Designing an antibody Fv against a DUF6894 domain-containing protein from Bosea

Target sequence, possibly one domain of the full protein: MPLYRFAVTDGQHLDRTDAIELSSETVAVKEAHRALAELIADLPNGARAELRISVENETGEAIYQAQLTFRGEAIFAGREKDGETKL

Starting antibody: VH: QVQLVQSGAEVKKPGASVKVSCKAFGYRFQLNDIHWVRQAPGQGLEWVGWISVLVGYANYAQKFQGRVTMTRDTSISTAYMELSRLRSDDTAVYYCARKNSRLDAFDIWGQGTMVTVSS VL: DIQMTQSPSSVSASVGDRVTIACRASESIGTDLNWYQQRPGKAPQLLIYAASSLHSGVPSRFSGSGSGTDFTLTINSLQPEDFATYYCQQSYSQPLTFGGGTKLEIK

Modelled complex:
Amino acid sequence: MPLYRFAVTDGQHLDRTDAIELSSETVAVKEAHRALAELIADLPNGARAELRISVENETGEAIYQAQLTFRGEAIFAGREKDGETKL
Amino acid sequence: QVQLVQSGAEVKKPGASVKVSCKAFGYRFQLNDIHWVRQAPGQGLEWVGWISVLVGYANYAQKFQGRVTMTRDTSISTAYMELSRLRSDDTAVYYCARKNSRLDAFDIWGQGTMVTVSS
Amino acid sequence: DIQMTQSPSSVSASVGDRVTIACRASESIGTDLNWYQQRPGKAPQLLIYAASSLHSGVPSRFSGSGSGTDFTLTINSLQPEDFATYYCQQSYSQPLTFGGGTKLEIK
């Protein structure tokens, strides 16, 4: 089976897996998308994130890249917040 | 504080299975791979295998193929190693370790889990 | 599989001494070699990665050198807390393998 590596960055750190046997590039791309989705599940309230994942083939060439940009905000009722205190 | 905390010591009979847990604290669990290393009493270190926490795929040293399974649960930041068909020469301390991909080295180790296999 | 051979298996030395530990790989691993310290009853701790790079918080009296197949760990001005067993480990290819260890005893 072909070998793939996954490299993930949040803009500050780059983390790369060792080579993983996967049946196809299509499967590797699907796993990359799943990994991005799972990474945002643990973000705290009010988080911002920009995550990039690359799929690399066995020669180390990037064959696919995906980026996810996330921003969550709490909606305050009865509390003051910058730009919302006029309500 | 970055750390790995492992489950407690186990005593097993030959032929049984053991499942050791390794819980991560203080870092994004998915962003680093987990390796397992064992040490028999008075002996050196032996690599058992690893799991990609990011994608959940594992690979094992040949001598453990068919007897070891490595898994993880990202919702509780925990990795697992299960070793089956235990025999007396599996008696060892089992460590989990984070492989730092930038250093290509084990920079954080769990405290170890003693597994004793005796009749 | 890449075999890692450490020598000596044990060494006895005094505080203030210089100690050198050798590690040999059965085939070239470039600089993909790490050193760990293990105190009795404790997990290993990373000392040196990439043959010669000191890990954060490791005293400068520790140094590593070598490439290819022959590597050394040197401890200058030995201190009482350096009593431990030292392991080399290759990170070049799986299965990852360790040296047999060198037990350092302080007189």

The site combines a strand region of the target, including F6, V8 and D15, with a helix bearing E31, A35, E38 and L39 and loops holding H13, T17, D18 and I20. Acidic side chains are thus interspersed with hydrophobic ones. At the start, heavy-chain CDR-H1 and CDR-H2 cover the hydrophobic surface, while heavy-chain R72, K99 and R102 form salt bridges with target E38, D18 and D15, respectively.

All structures and binding outcomes here come from computation, not measurement. Residues are numbered sequentially along each chain, and each step mutates the working design, the best one so far.

1. What comes of heavy-chain L31W/N32Y with light-chain Q94R? In CDR-H1, L31 rests against target V8, D15 and L39, and N32 grazes D15; in CDR-L3, Q94 hydrogen-bonds to target D18. The combination is predicted to boost binding and becomes the working design. The tryptophan spreads over target V8, T9, D10, H13, L39 and L51, the tyrosine meets H13, and the arginine forms a salt bridge with D18 and a hydrogen bond to the A19 backbone. Heavy-chain K99 loses its own bridge. Broader packing and favorable charge may both help, though their shares cannot be separated here.

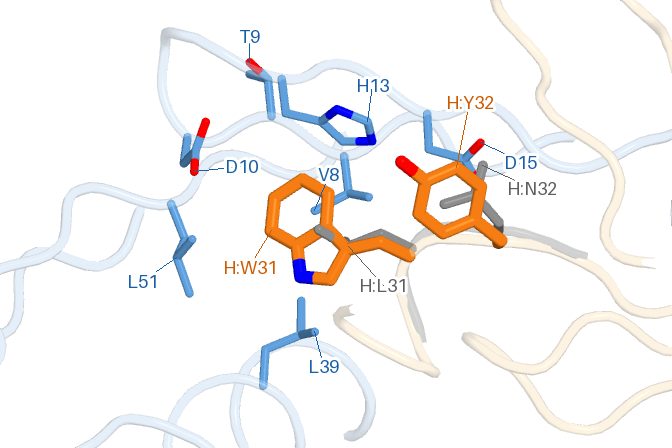
Heavy-chain L31W/N32Y, with old side chains in gray, new ones in orange, and target residues including V8, H13, D15 and L39 in blue. In every panel, a dashed line is a polar contact in that particular model; the discussion ignores those that don't recur across predictions.

2. How does heavy-chain L54M/S101T fare with light-chain R94N? L54 in CDR-H2 contacts target V8, T17, A35 and L39, S101 in CDR-H3 hydrogen-bonds to target D15, and the arginine engages target D18 and A19. The variant scores far below the working design and is dropped. No reliable bound arrangement emerges, so contacts cannot show which mutation is responsible.

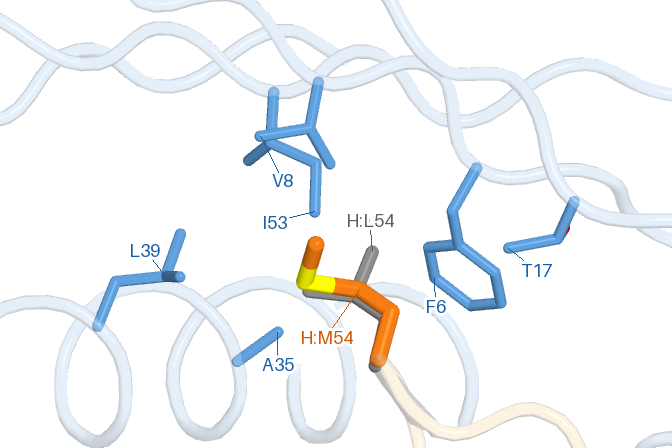
Heavy-chain L54M among target F6, V8, T17, A35, L39 and I53.

3. What happens with heavy-chain W50F and light-chain R94W? W50 in CDR-H2 lies against target D18 and I20, beside the arginine's contacts with D18 and A19. Predicted binding is about unchanged, and the working design stays. Both new rings touch only target D18, and the arginine's polar bonds disappear. New hydrogen bonds may compensate, from heavy-chain R28 to target H13 and from heavy-chain D33 to the target D18 backbone.

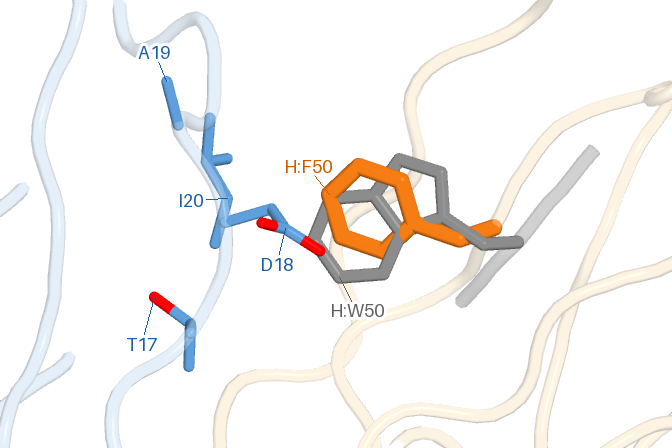
Heavy-chain W50F beside target T17, D18, A19 and I20.

4. What does heavy-chain R28T/Y32F/S52N do? In CDR-H1, R28 brushes target L43 and Y32 leans on target H13, while S52 in CDR-H2 just reaches target T17 and I20. The trio is predicted to diminish binding sharply and is discarded. The complex is too uncertain to read contacts from. Asparagine might fit poorly in the serine's place, but either of the other mutations could be the cause.

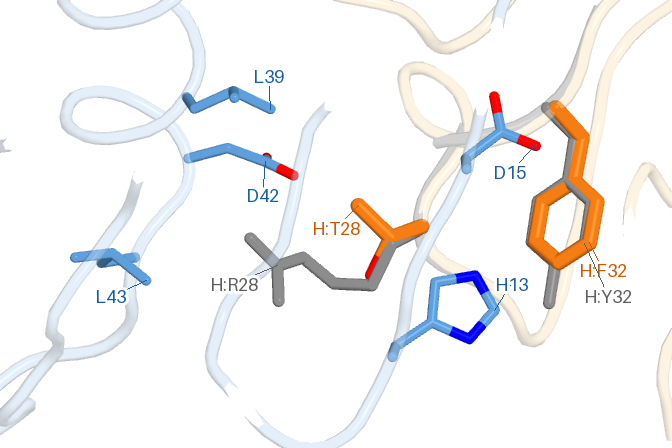
Heavy-chain R28T/Y32F, overlaid on the working design's pose, near target H13, D15, L39, D42 and L43.

5. What about heavy-chain S52V alone, replacing the serine that skims target T17 and I20? It scores about level with the working design and is not kept. Valine makes fuller contact with both residues, and heavy-chain D33 gains a hydrogen bond to the target D18 backbone, but heavy-chain W31 leaves target L39 and L51. The contacts do not clearly explain why the added packing brings no gain.

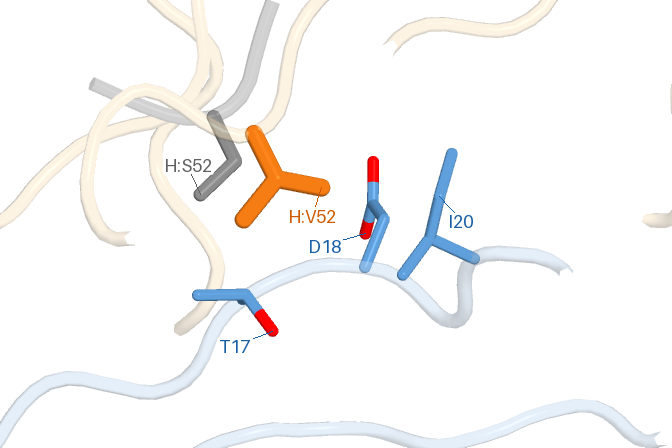
Heavy-chain S52V next to target T17, D18 and I20.

6. Where does heavy-chain L54Y/Y57V with light-chain R94T land? The leucine sits among target V8, T17, A35 and L39. Y57, also in CDR-H2, covers target I20, L22 and E31 and hydrogen-bonds to E31, and the arginine holds target D18 and A19. The prediction hardly moves, so the working design stands. The new tyrosine keeps the leucine's partners and adds a hydrogen bond to target D15, whereas valine retains only I20 and threonine has no lasting contact. At target E38, a hydrogen bond from heavy-chain T74 replaces the salt bridge. Gains and losses plausibly cancel.

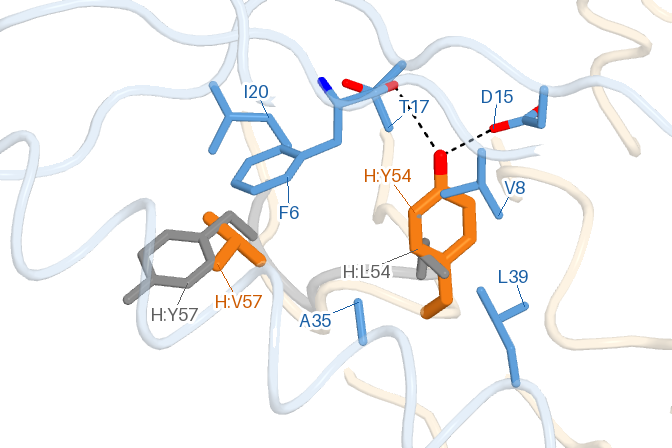
Heavy-chain L54Y/Y57V with target residues including V8, D15, T17, I20 and L39.

7. What is the effect of heavy-chain D33N/Y57P? D33 in CDR-H1 lies near the similarly charged target D15, and the tyrosine spans target I20, L22 and E31. This pair scores far below the working design and is set aside, with no dependable model of the complex. Proline cannot supply the aromatic ring or hydroxyl and may distort CDR-H2, perhaps outweighing any relief of charge repulsion, though neither mutation is tested alone.

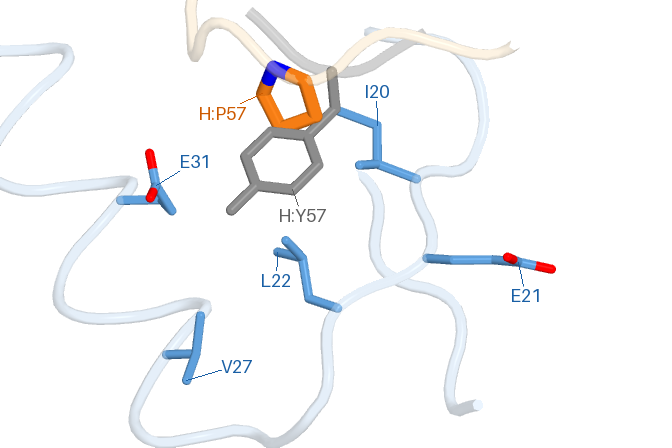
Heavy-chain Y57P near target I20, E21, L22, V27 and E31.

8. How does heavy-chain S52A compare, at the serine lightly touching target T17 and I20? Alanine is predicted to boost binding and joins the working design. It nestles against both residues. CDR-H1 contacts shift too: heavy-chain R28 hydrogen-bonds to target H13, and heavy-chain W31 trades target L39 and L51 for D15. Since valine gives no gain, this spot seems to prefer a side chain that is very small as well as nonpolar.

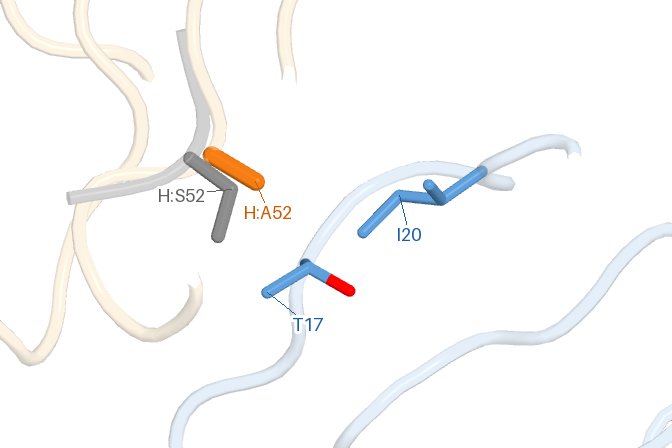
Heavy-chain S52A beside target T17 and I20.

9. What follows from heavy-chain R102Y? This CDR-H3 arginine forms a salt bridge with target D15 and a hydrogen bond to the target L14 backbone. The mutant scores below the working design, so arginine stays. Tyrosine finds no stable partner, and although heavy-chain S101 picks up a hydrogen bond to target D15, a neutral donor probably cannot replace the charge pair.

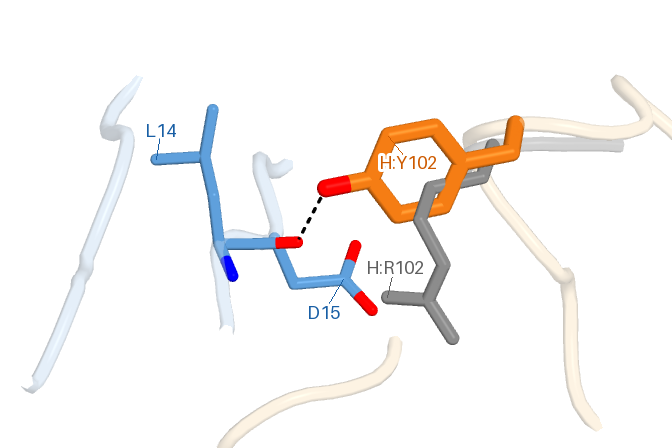
Heavy-chain R102Y beside target L14 and D15.

10. How does the design respond to heavy-chain R28E/R102L? The first arginine now forms a salt bridge with target D10 and hydrogen-bonds to target H13; the second holds target L14 and D15. The mutations are predicted to diminish binding greatly and are not adopted. No trustworthy pose is available, but removing two positive charges and adding a negative one is likely to be unfavorable against so acidic a surface.

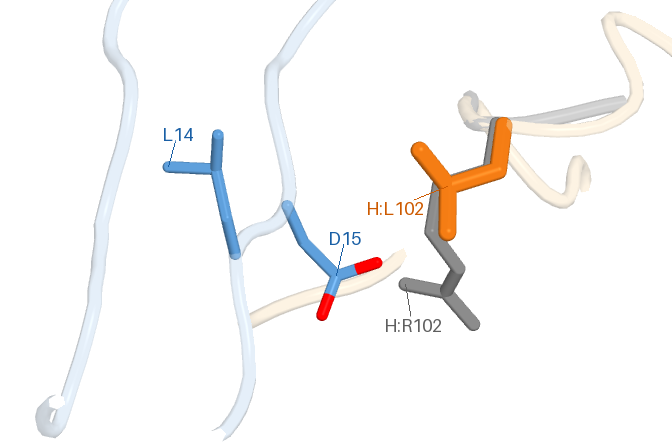
Heavy-chain R102L, overlaid on the working design's pose, near target L14 and D15.

11. What if heavy-chain W31L and light-chain R94Q restore two starting residues? The tryptophan covers target V8, T9, D10, H13 and D15, and the arginine now just hydrogen-bonds to the target A19 backbone. The result scores below the working design, which is retained. Leucine reaches only target V8 and L39, glutamine scarcely meets target D18, and heavy-chain R28 loses target D10 and H13. Reduced coverage of these loops may explain the drop, though either mutation could account for it.

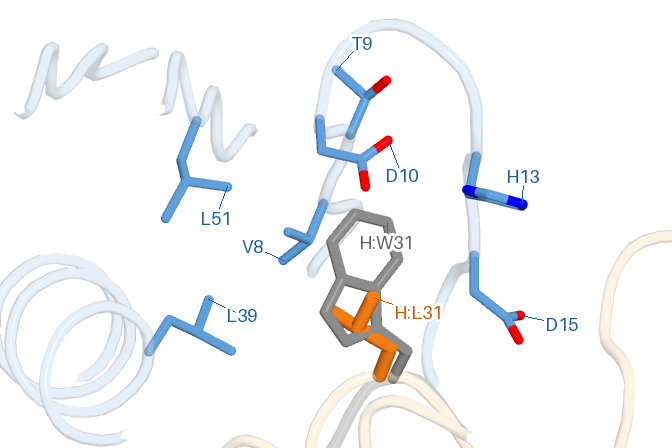
Heavy-chain W31L with target residues including V8, D10, H13 and L39.

12. What does heavy-chain W31Q/A52Y bring? The tryptophan lies across target V8, T9, D10, H13 and D15, and the alanine against target T17 and I20. Together the mutations are predicted to diminish binding severely, and both are left behind. The antibody cannot be placed with confidence. Tyrosine may be too bulky for the alanine's space, and losing the tryptophan ring may add to the cost.

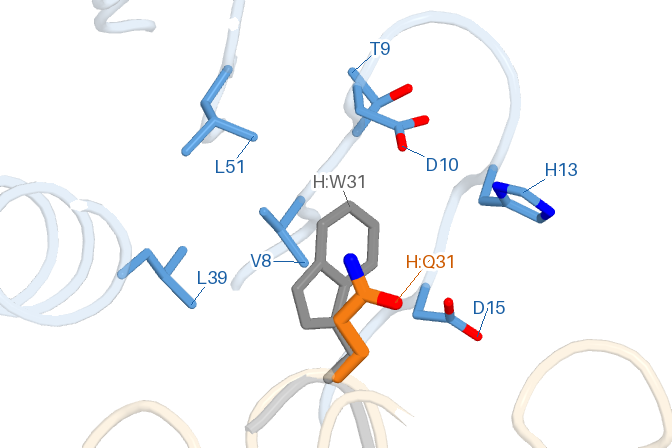
Heavy-chain W31Q, overlaid on the working design's pose, with target residues including V8, D10, H13 and D15.

13. How does light-chain R94Q perform by itself, replacing the arginine bonded to the target A19 backbone? It scores below the working design and is rejected. Glutamine loses that bond and only grazes target D18, suggesting that arginine's reach and charge suit this loop better. Because this mutation is costly alone, step 11 does not establish a separate contribution from heavy-chain W31.

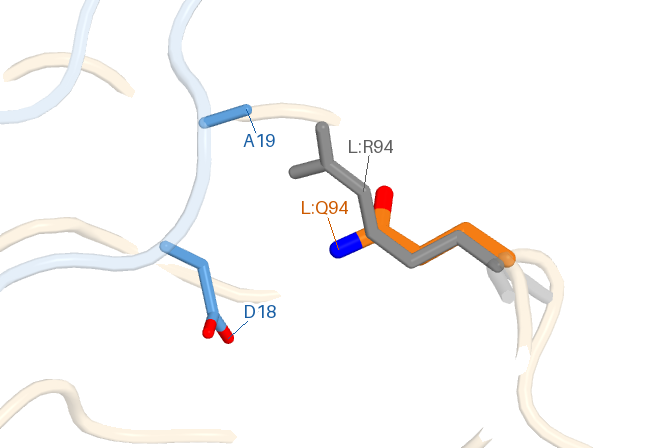
Light-chain R94Q next to target D18 and A19.

14. What results from heavy-chain Y57L, where tyrosine contacts target I20, L22 and E31 and hydrogen-bonds to E31? Leucine is predicted to diminish binding, so tyrosine remains. All three packing partners are preserved, but the hydrogen bond is gone, pointing to a role for the hydroxyl or the ring that positions it. Valine also lacks this bond in step 6, where the accompanying mutations may mask the loss.

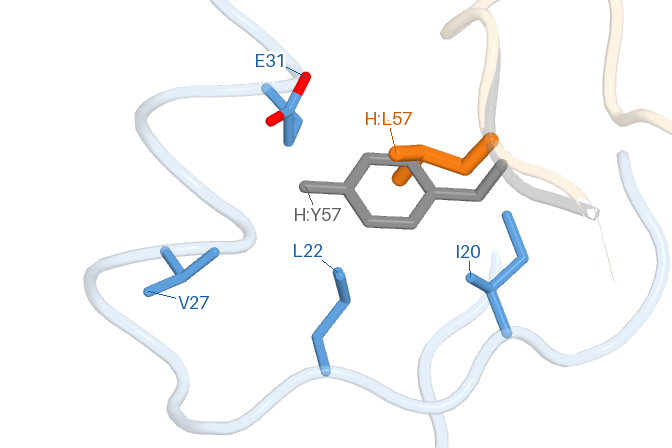
Heavy-chain Y57L among target I20, L22, V27 and E31.

15. What happens when heavy-chain Y32H is paired with light-chain D32S? The tyrosine now rests on target D15, while the aspartate, in CDR-L1, has no persistent target contact. The pair scores above the working design and is carried forward. Histidine still touches target D15 and serine makes no regular contact, so the contacts do not explain the gain. Removing a negative charge may ease longer-range repulsion from the target, but neither mutation is isolated.

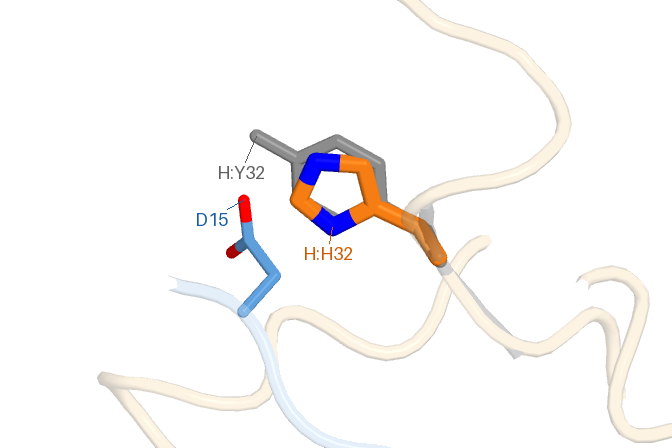
Heavy-chain Y32H beside target D15.

The best design overall carries heavy-chain L31W/N32H/S52A and light-chain D32S/Q94R. In predicted binding it scores far above the start, and its interface is modelled with confidence.

Final sequence: VH: QVQLVQSGAEVKKPGASVKVSCKAFGYRFQWHDIHWVRQAPGQGLEWVGWIAVLVGYANYAQKFQGRVTMTRDTSISTAYMELSRLRSDDTAVYYCARKNSRLDAFDIWGQGTMVTVSS VL: DIQMTQSPSSVSASVGDRVTIACRASESIGTSLNWYQQRPGKAPQLLIYAASSLHSGVPSRFSGSGSGTDFTLTINSLQPEDFATYYCQQSYSRPLTFGGGTKLEIK

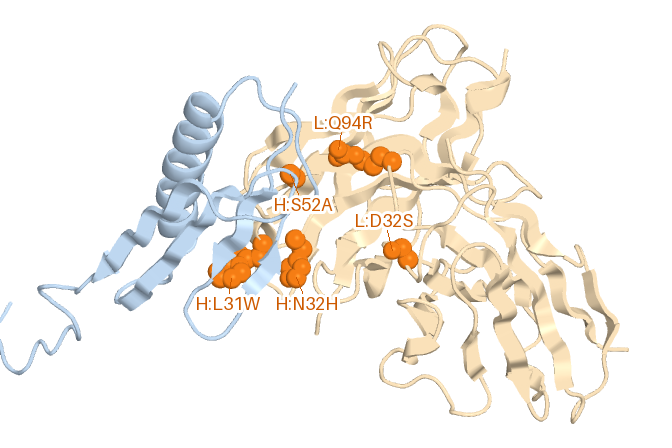
The whole final complex, with the target in pale blue, the antibody in pale orange and side chains that differ from the start as orange spheres.

The predictions favor a binder that covers this target's hydrophobic patch and meets its acidic residues with positive charge. Single mutations give the clearest support to four choices: a small, nonpolar heavy-chain A52 against target T17 and I20; heavy-chain Y57, both packing and hydrogen-bonding at target E31; heavy-chain R102 at target D15; and light-chain R94, in preference to glutamine, at the target A19 backbone.

The modelled interface also rests on large nonpolar side chains at heavy-chain W31, W50 and L54, and on salt bridges from heavy-chain R28, R72 and K99 to target D10, E38 and D18, though their individual contributions are untested. The predictions argue against giving up the heavy-chain R102 charge or the Y57 hydrogen bond without compensation. With less certainty, since these mutations come only in combinations, they also disfavor an acid at heavy-chain position 28, a bulky ring at 52 and proline at 57.